Tuning a minibinder against a Bacteroidota nucleotidyltransferase domain protein

The target, a nucleotidyltransferase domain-containing protein from a Bacteroidota bacterium: MISKNQIDRIKQILVKIEKPQMIYLFGSYAYGKPNESSDIDILVINDYNLPRRKRGLQARKELAKLRLPIDIIFYTPDEVNKYNDASLAFITSITQKGRKLYEQPTVE

The starting binder, 82 residues long: QSLSEEQFDRLYAAIEAAAAASPPGEEPDAEAVLDEIDPDGLLDPDAFEDIDPGGFTDSGYRLYKRMRRLVERRVQEAAEAQ

Computed backbone of the complex, before any changes:
């Protein structure tokens, strides 16, 4: 079972490298019953300019060093909002049921 | 390697169909779905990254993930066997 401290390390690494707008934890660790085979499911939201498969390469490399079963998807706000009208869409469920690990402060 | 347009459509539709057909509380059989749509074992794990999973249901996303991992495992095993 993955600990709260390990999830916090993942968040800290992601914040440092990706400087994201938002990070969500989803799946069994956020709203299910995780077991030893469960992934740590993470959504990172930022203003990416790359195709999805090329996003977060440095972050993935650093996170691999933790040897944890991490599954991360990297989206832009527009890509998340594309599904706002699809209430059953997986990505919409993350913003509704997911646990916010980080939200970028608003500049005042 | 990108999926062909036909392969993409088949993979996406298979995931949606299997997720929709599954009884509540049961997970679709990822290996069965994969064997149906890729019987020759030709899919590349990197091609799964061309699919936008955001539009799937929760069950569809989990199936997508399991299938991607299964393809990764099969490719690794084939490489080691050569």
């Amino acid at each position: 079972m993955i600990s709260k401290n390990q999830i916090d390390r993942i968040k800290q690494i992601l914040v440092k490298i990706e400087k994201p707008q938002m990070i969500y934890l989803f799946g069994s660790y956020a709203y299910g019953k995780p077991n030893e085979s469960s992934d740590i499911d993470i959504l990172v939201i930022n203003d990416y300019n790359l195709p999805r498969r090329k996003r977060g390469l440095q972050a993935r490399k650093e996170l691999a060093k933790l040897r944890l079963p991490i599954d991360i998807i990297f989206y832009t706000p527009d890509e998340v909002n594309k599904y706002n009208d699809a209430s059953l869409a997986f990505i919409t469920s993350i913003t509704q049921k997911g646990r916010k690990l980080y939200e970028q402060p608003t500049v005042e | 390697q990108s999926l062909s347009e036909e392969q993409f459509d088949r993979l996406y539709a298979a995931i949606e169909a299997a997720a929709a057909a599954s009884p509540p509380g049961e997970e679709p059989d990822a290996e069965a779905v994969l064997d149906e749509i890729d019987p020759d074992g030709l899919l590349d794990p990197d091609a799964f990254e061309d699919i936008d999973p955001g539009g799937f249901t929760d069950s569809g996303y989990r199936l997508y993930k399991r299938m991607r991992r299964l393809v990764e495992r099969r490719v690794q095993e084939a490489a080691e066997a050569q």

The site on the target combines a basic patch (R52, R53, R60), an aromatic and hydrophobic surface (F26, I73, Y75, Y83, F90, I91) and an acidic cluster (D39, D41, D71). The binder meets the first with its third helix, the second largely with the following loop, and the last with its fourth helix. All structures and binding changes here are a model's predictions, not observations. Each mutant is compared with its parent, the best design up to that point.

1. P53V changes a binder loop proline that only grazes target Y75 and F90. The mutant is predicted to bind more tightly and becomes the parent. V53 forms a backbone hydrogen bond with Y75, and binder D50 gains hydrogen bonds to the backbone of target R52 and R53, although binder D58 loses its salt bridge to target K97. Removing proline frees a backbone NH and relaxes the loop, which probably helps it settle against the target.

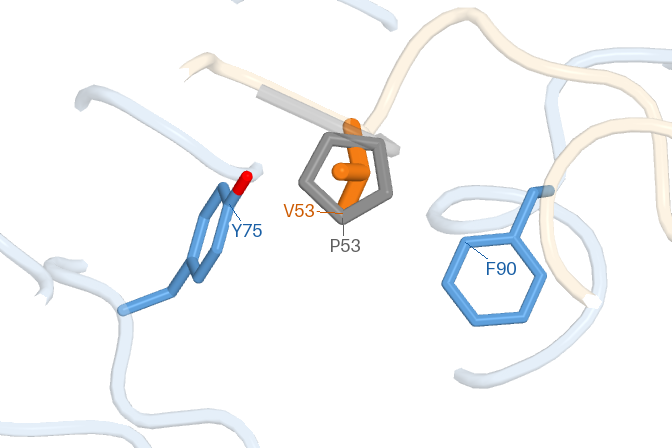
P53V beside target Y75 and F90, with the old side chain gray, the new one orange and target residues blue. These views use one predicted model apiece and draw its polar contacts as dashes; the text goes by what most predictions agree on, which may be fewer bonds.

2. V53T/K65R/R68E alters that valine, bonded through its backbone to target Y75, and two fourth-helix residues: K65, which pairs with target D39, D41 and D71, and R68, which has no stable contact in this parent. The calculation disfavors it. T53 adds a hydrogen bond to Y75 and E68 pairs with target R53, but R65 reaches only D71. Weaker engagement of the acidic cluster may outweigh the gains.

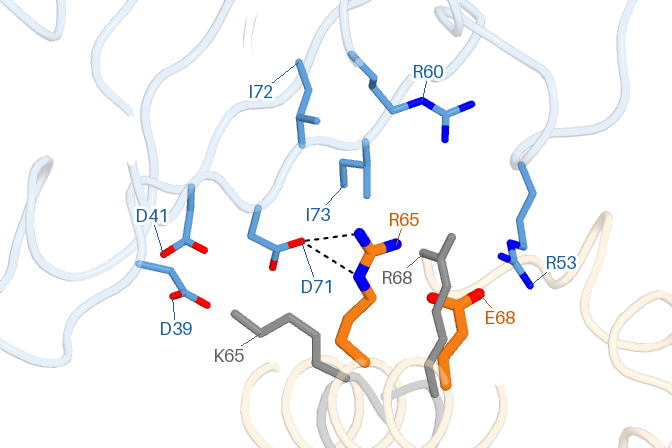
K65R and R68E with target D39, D41, R53 and D71.

3. V53L, on its own, enlarges the residue whose backbone bonds to target Y75. It is predicted to be harmless but no improvement, so valine stays. Leucine keeps the bond and rests against target F90, while binder G54 loses its backbone hydrogen bonds and Y61 its bond to target D71. These changes may cancel out.

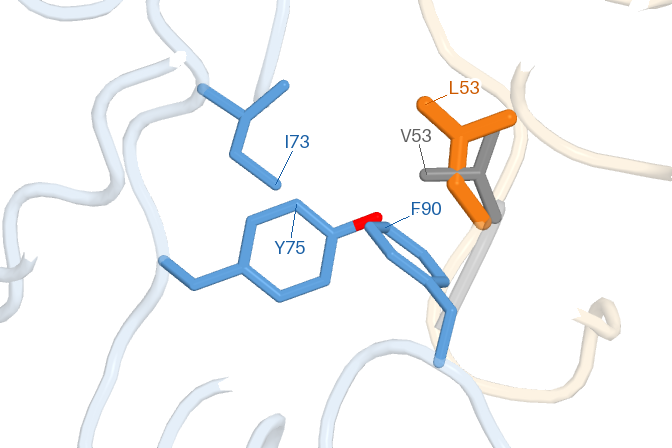
V53L near target I73, Y75 and F90.

4. F56L/Y61F/R69P replaces binder F56, bonded backbone to backbone with target F90; Y61, which lies against target F26 and F90 and hydrogen-bonds to D71; and R69, which brushes target D39. The mutant underperforms in silico. L56 keeps the backbone bond and F61 the packing, but the hydroxyl that reached D71 is gone. Proline may also disturb the fourth helix.

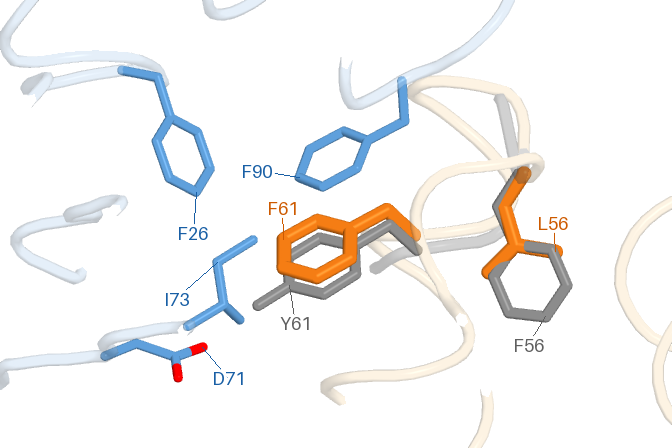
Y61F and F56L with target F26, D71 and F90.

5. D44T changes a binder loop residue with no lasting target contact. Predicted binding is essentially unchanged, and the mutation is not kept. Threonine also stays clear of the target, and a new salt bridge between binder E49 and target R60 brings no evident benefit.

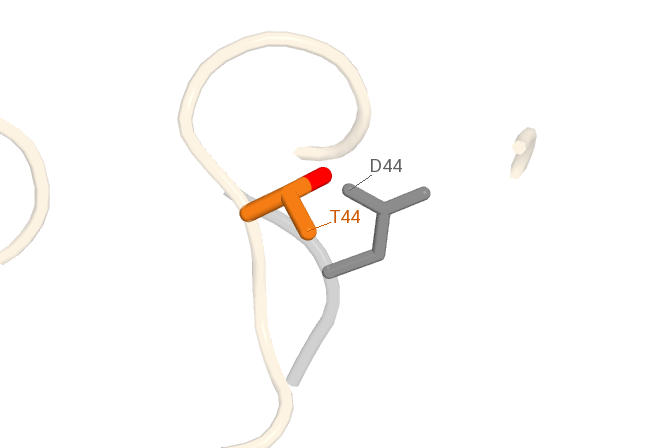
D44T, with the old binder laid onto the new pose and no target residue near enough to draw.

6. D50K/V53L/D58E pairs the leucine swap beside target Y75 with changes to binder D50, which grips the target's R52–R53 backbone and the R53 side chain, and D58, which skims target F90 and S93. It is predicted to diminish binding sharply. K50 makes no stable contact, although E58 gains contacts with target F90, S93 and K97. Since V53L alone is neutral, the likeliest cause is reversing the charge beside the arginines.

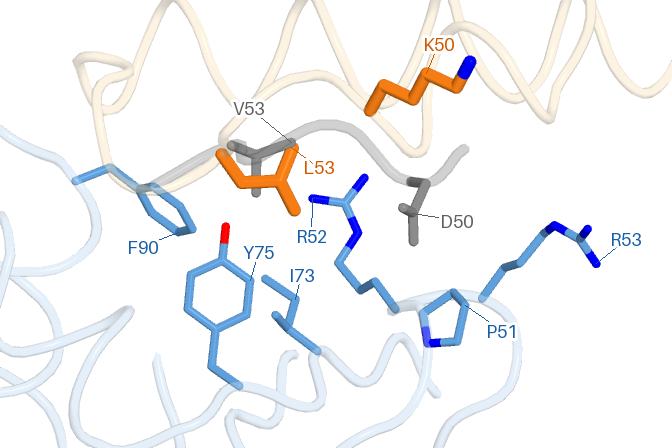
V53L and D50K with target R52, R53, Y75 and F90.

7. F48L/E49R/D58P alters binder F48, which has no steady target contact; E49, which leans on target R53; and D58, at the edge of target F90 and S93. The calculation favors this mutant, and all three mutations carry forward. R49 lies along target R53 and R60 despite their shared charge, P58 packs against F90, and L48 stays off the target. Arginines can stack, and proline can suit the start of a helix, but no single mutation can be credited.

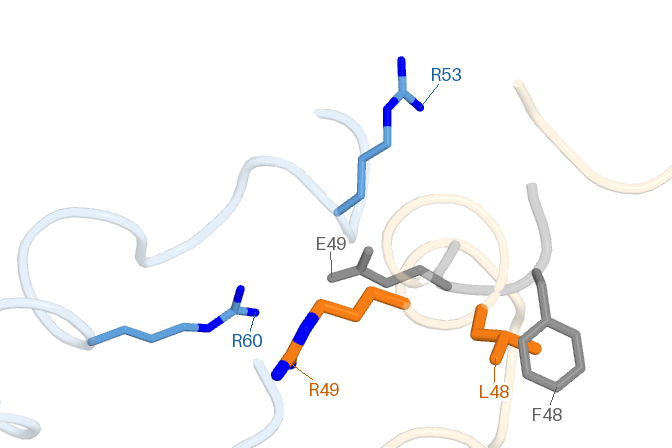
E49R and F48L near target R53 and R60.

8. R49W/D50E/R68N changes binder R49 and D50 at the basic patch, and R68, which now forms a salt bridge with target D71. The mutant is predicted to bind more weakly. E50 preserves the aspartate's interactions, but W49 no longer reaches target R60 and N68 lets go of D71. Those losses are plausible causes.

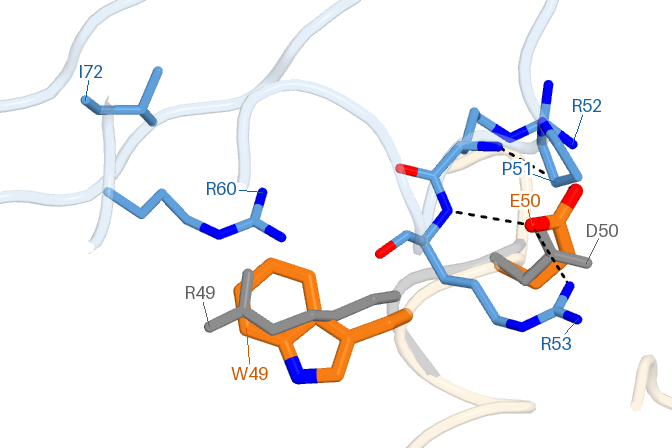
D50E and R49W with target P51, R52, R53 and R60.

9. V53K/F56Y/R68H replaces binder V53, now both packed against and bonded to target Y75; F56, the backbone partner of target F90; and R68, paired with target D71. It underperforms badly in silico. The backbone bonds at 53 and 56 survive, but the Y75 packing, the D71 salt bridge and binder G54's bond to target I91 disappear. Lysine is probably a poor match for this hydrophobic surface.

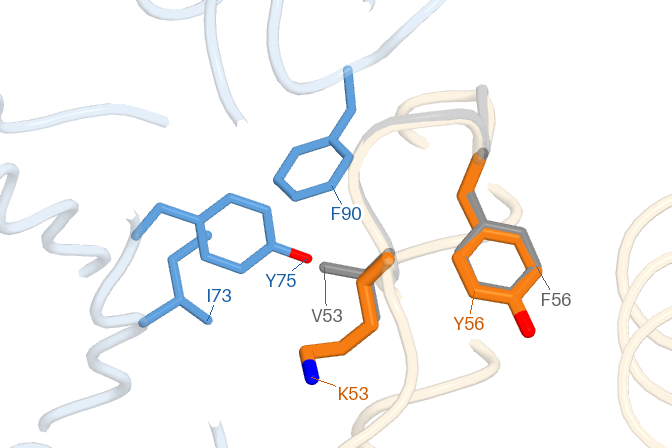
V53K and F56Y beside target I73, Y75 and F90.

10. T57F/K65N/R68N changes binder T57, in slight contact with target L88 and F90, along with K65 and R68, both salt-bridged to the acidic cluster. The calculation strongly disfavors it and cannot place the binder reliably, so new contacts are unknown. Removing both positive charges is a likely cause, though the bulk of F57 could contribute.

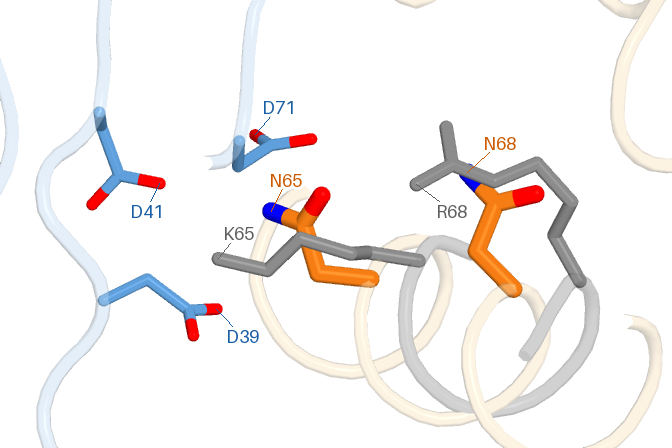
K65N and R68N laid onto the parent's pose, with target D39, D41 and D71.

11. V53A/F56N/P58V alters binder V53, against target Y75, and F56 and P58, both contacting target F90. Predicted binding is much weaker, with no trustworthy arrangement of the complex. Stripping hydrophobic bulk from the loop may undo its shape or its fit.

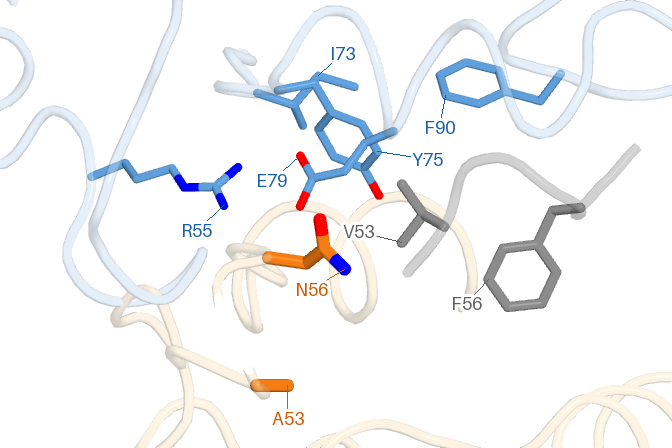
V53A and F56N laid onto the parent's pose, near target I73, Y75 and F90.

12. S2L/D35A/A79L changes binder S2, which just reaches target R53, and D35 and A79, helical residues without stable target contacts. It is predicted to boost binding and becomes the parent. L2 packs against R53, perhaps covering the nonpolar stem of that side chain. A35 and L79 remain off the target, so the contacts cannot explain any part they play.

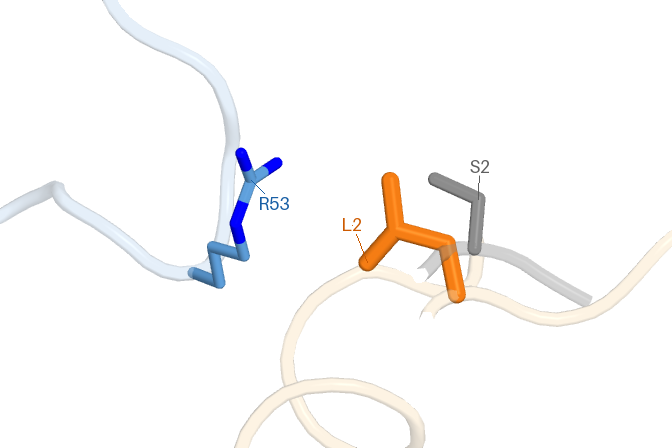
S2L beside target R53.

13. L2P/R49N/Y61Q replaces binder L2 and R49, which lie against the basic patch, and Y61, which links target F26, F90 and D71. The set is predicted to be harmful. P2 leaves target R53, N49 falls short of R60, and Q61 retains only F90. The smaller side chains probably cover too little of the site.

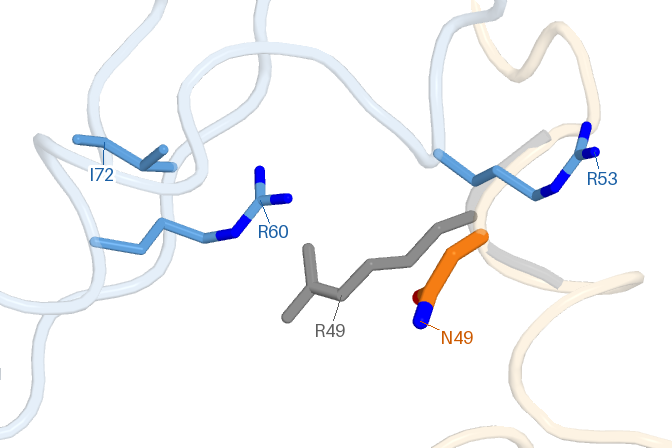
R49N with target R53, R60 and I72.

14. G54F/T57I/Y61L changes binder G54, bonded backbone to backbone with target I91; T57, on the fringe of target L88 and F90; and Y61, against target F26, F90 and D71. This mutant is heavily disfavored by the calculation, which finds no dependable binding mode. Phenylalanine may not fit where glycine lets the backbones meet, and leucine lacks tyrosine's ring and hydroxyl.

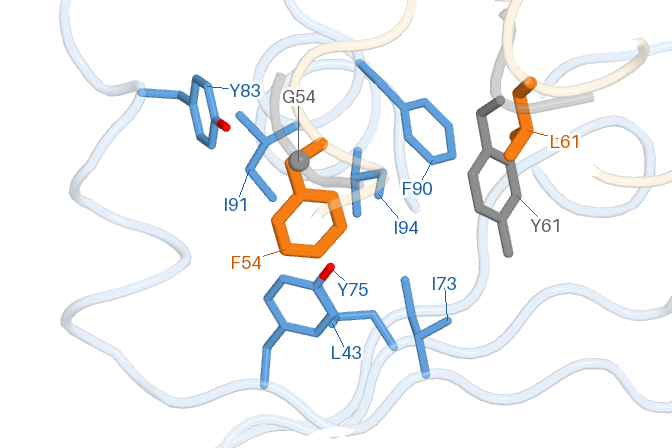
G54F and Y61L among target I73, Y75, Y83, F90 and I91.

15. L2D/I51D/Y61W alters binder L2, against target R53; I51, whose backbone bonds to target R52; and again Y61, beside target F26, F90 and D71. It is predicted to bind far more weakly, and its placement is uncertain. Aspartates might seem suited to the basic patch, but they may remove useful hydrophobic packing, while tryptophan may crowd the tyrosine's spot.

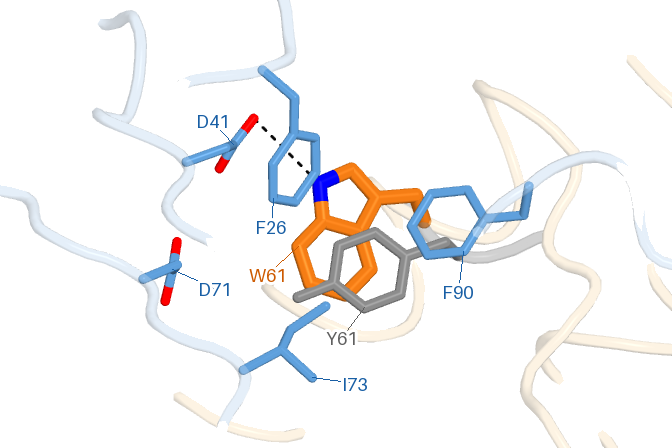
Y61W with target F26, D41, D71 and F90.

16. I51L/K65E/R69N changes binder I51, backbone-bonded to target R52; K65, paired with target D39 and D41; and R69, now paired with D39. The combination is predicted to be very harmful. L51 loses the backbone bond, N69 hardly reaches D39, and E65 sits close to all the cluster's aspartates. Replacing attraction with repulsion is the most likely reason.

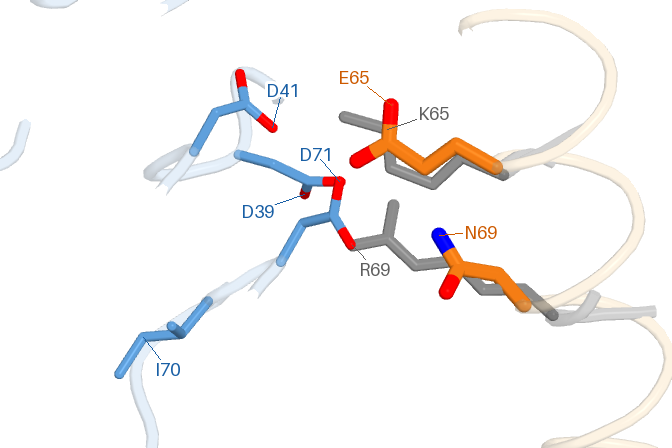
K65E and R69N facing target D39, D41 and D71.

17. R49M/D52S/Y61E replaces binder R49, along target R53 and R60; D52, which hydrogen-bonds to target Y75 and Y83 and pairs with K82; and Y61, bonded to target D71. It falls far below the parent in silico, without a credible bound position. Serine probably cannot reproduce the aspartate's network, and E61 would bring a negative charge toward D71.

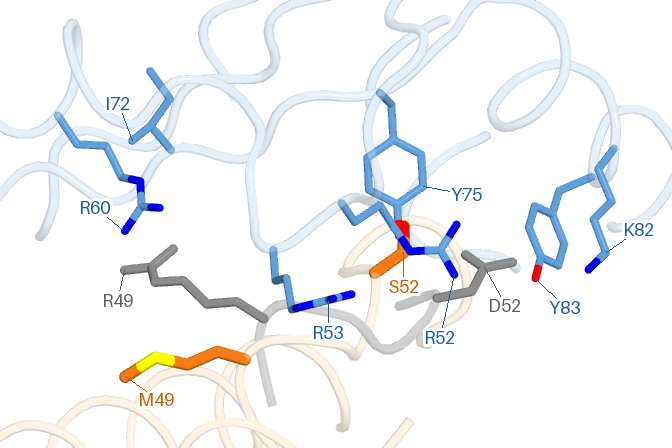
D52S and R49M laid onto the parent's pose, with target R53, R60, Y75, K82 and Y83.

18. D50E/I51E/R69A changes binder D50 and I51, which hold the target's R52–R53 segment, and R69, salt-bridged to target D39. It is predicted to diminish binding. E50 again keeps the aspartate's interactions, but E51 loses its backbone bond and A69 leaves D39. Binder V53 also loses its packing on target Y75, and G54 its bond to I91, suggesting that the loop shifts.

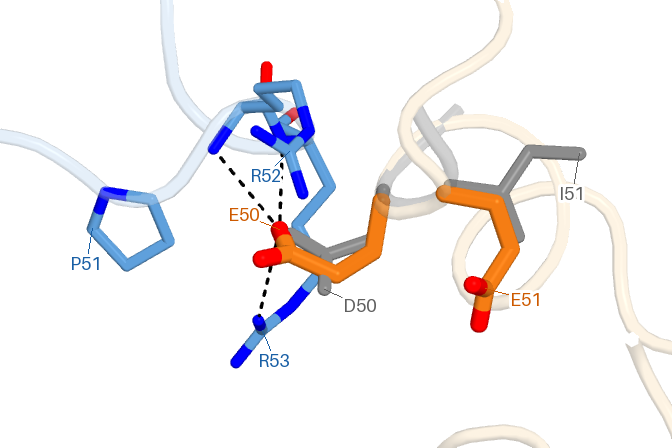
D50E and I51E with target P51, R52 and R53.

The best design is mutant 12, which carries S2L/D35A/F48L/E49R/P53V/D58P/A79L. It has a confidently modelled interface and is predicted to bind much more tightly than the start.

Its sequence: QLLSEEQFDRLYAAIEAAAAASPPGEEPDAEAVLAEIDPDGLLDPDALRDIDVGGFTPSGYRLYKRMRRLVERRVQEALEAQ

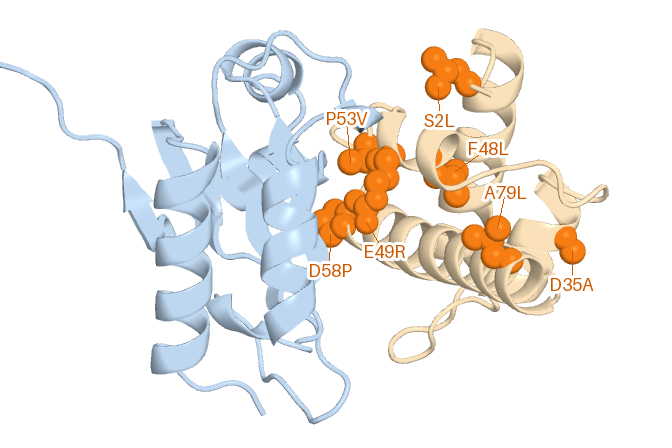
The final complex, target pale blue and binder pale orange, with side chains that differ from the start as orange spheres.

What does this target want? Most mutations were tested in groups, so the preferences at single positions are largely inferences. At the basic patch, the predictions favor an acidic binder residue 50 to hold target R52 and R53, with L2 and the long R49 packed alongside. Across the aromatic surface, they favor a loop that bonds through its backbone: I51 to target R52, valine or leucine at 53 to Y75, G54 to I91 and F56 to F90. Binder D52 ties together target Y75, K82 and Y83, P58 rests on F90, and Y61 supplies both a ring for F26 and F90 and a hydroxyl for D71. Opposite the acidic cluster, they favor positive side chains: K65, R68 and R69.

The predictions argue against proline at binder position 53, a positive charge at 50, acids at 51 or 65, bulk at 54, replacing Y61, and removing the fourth helix's positive charges. They also caution that an added salt bridge need not help when packing or hydrogen bonds are lost elsewhere.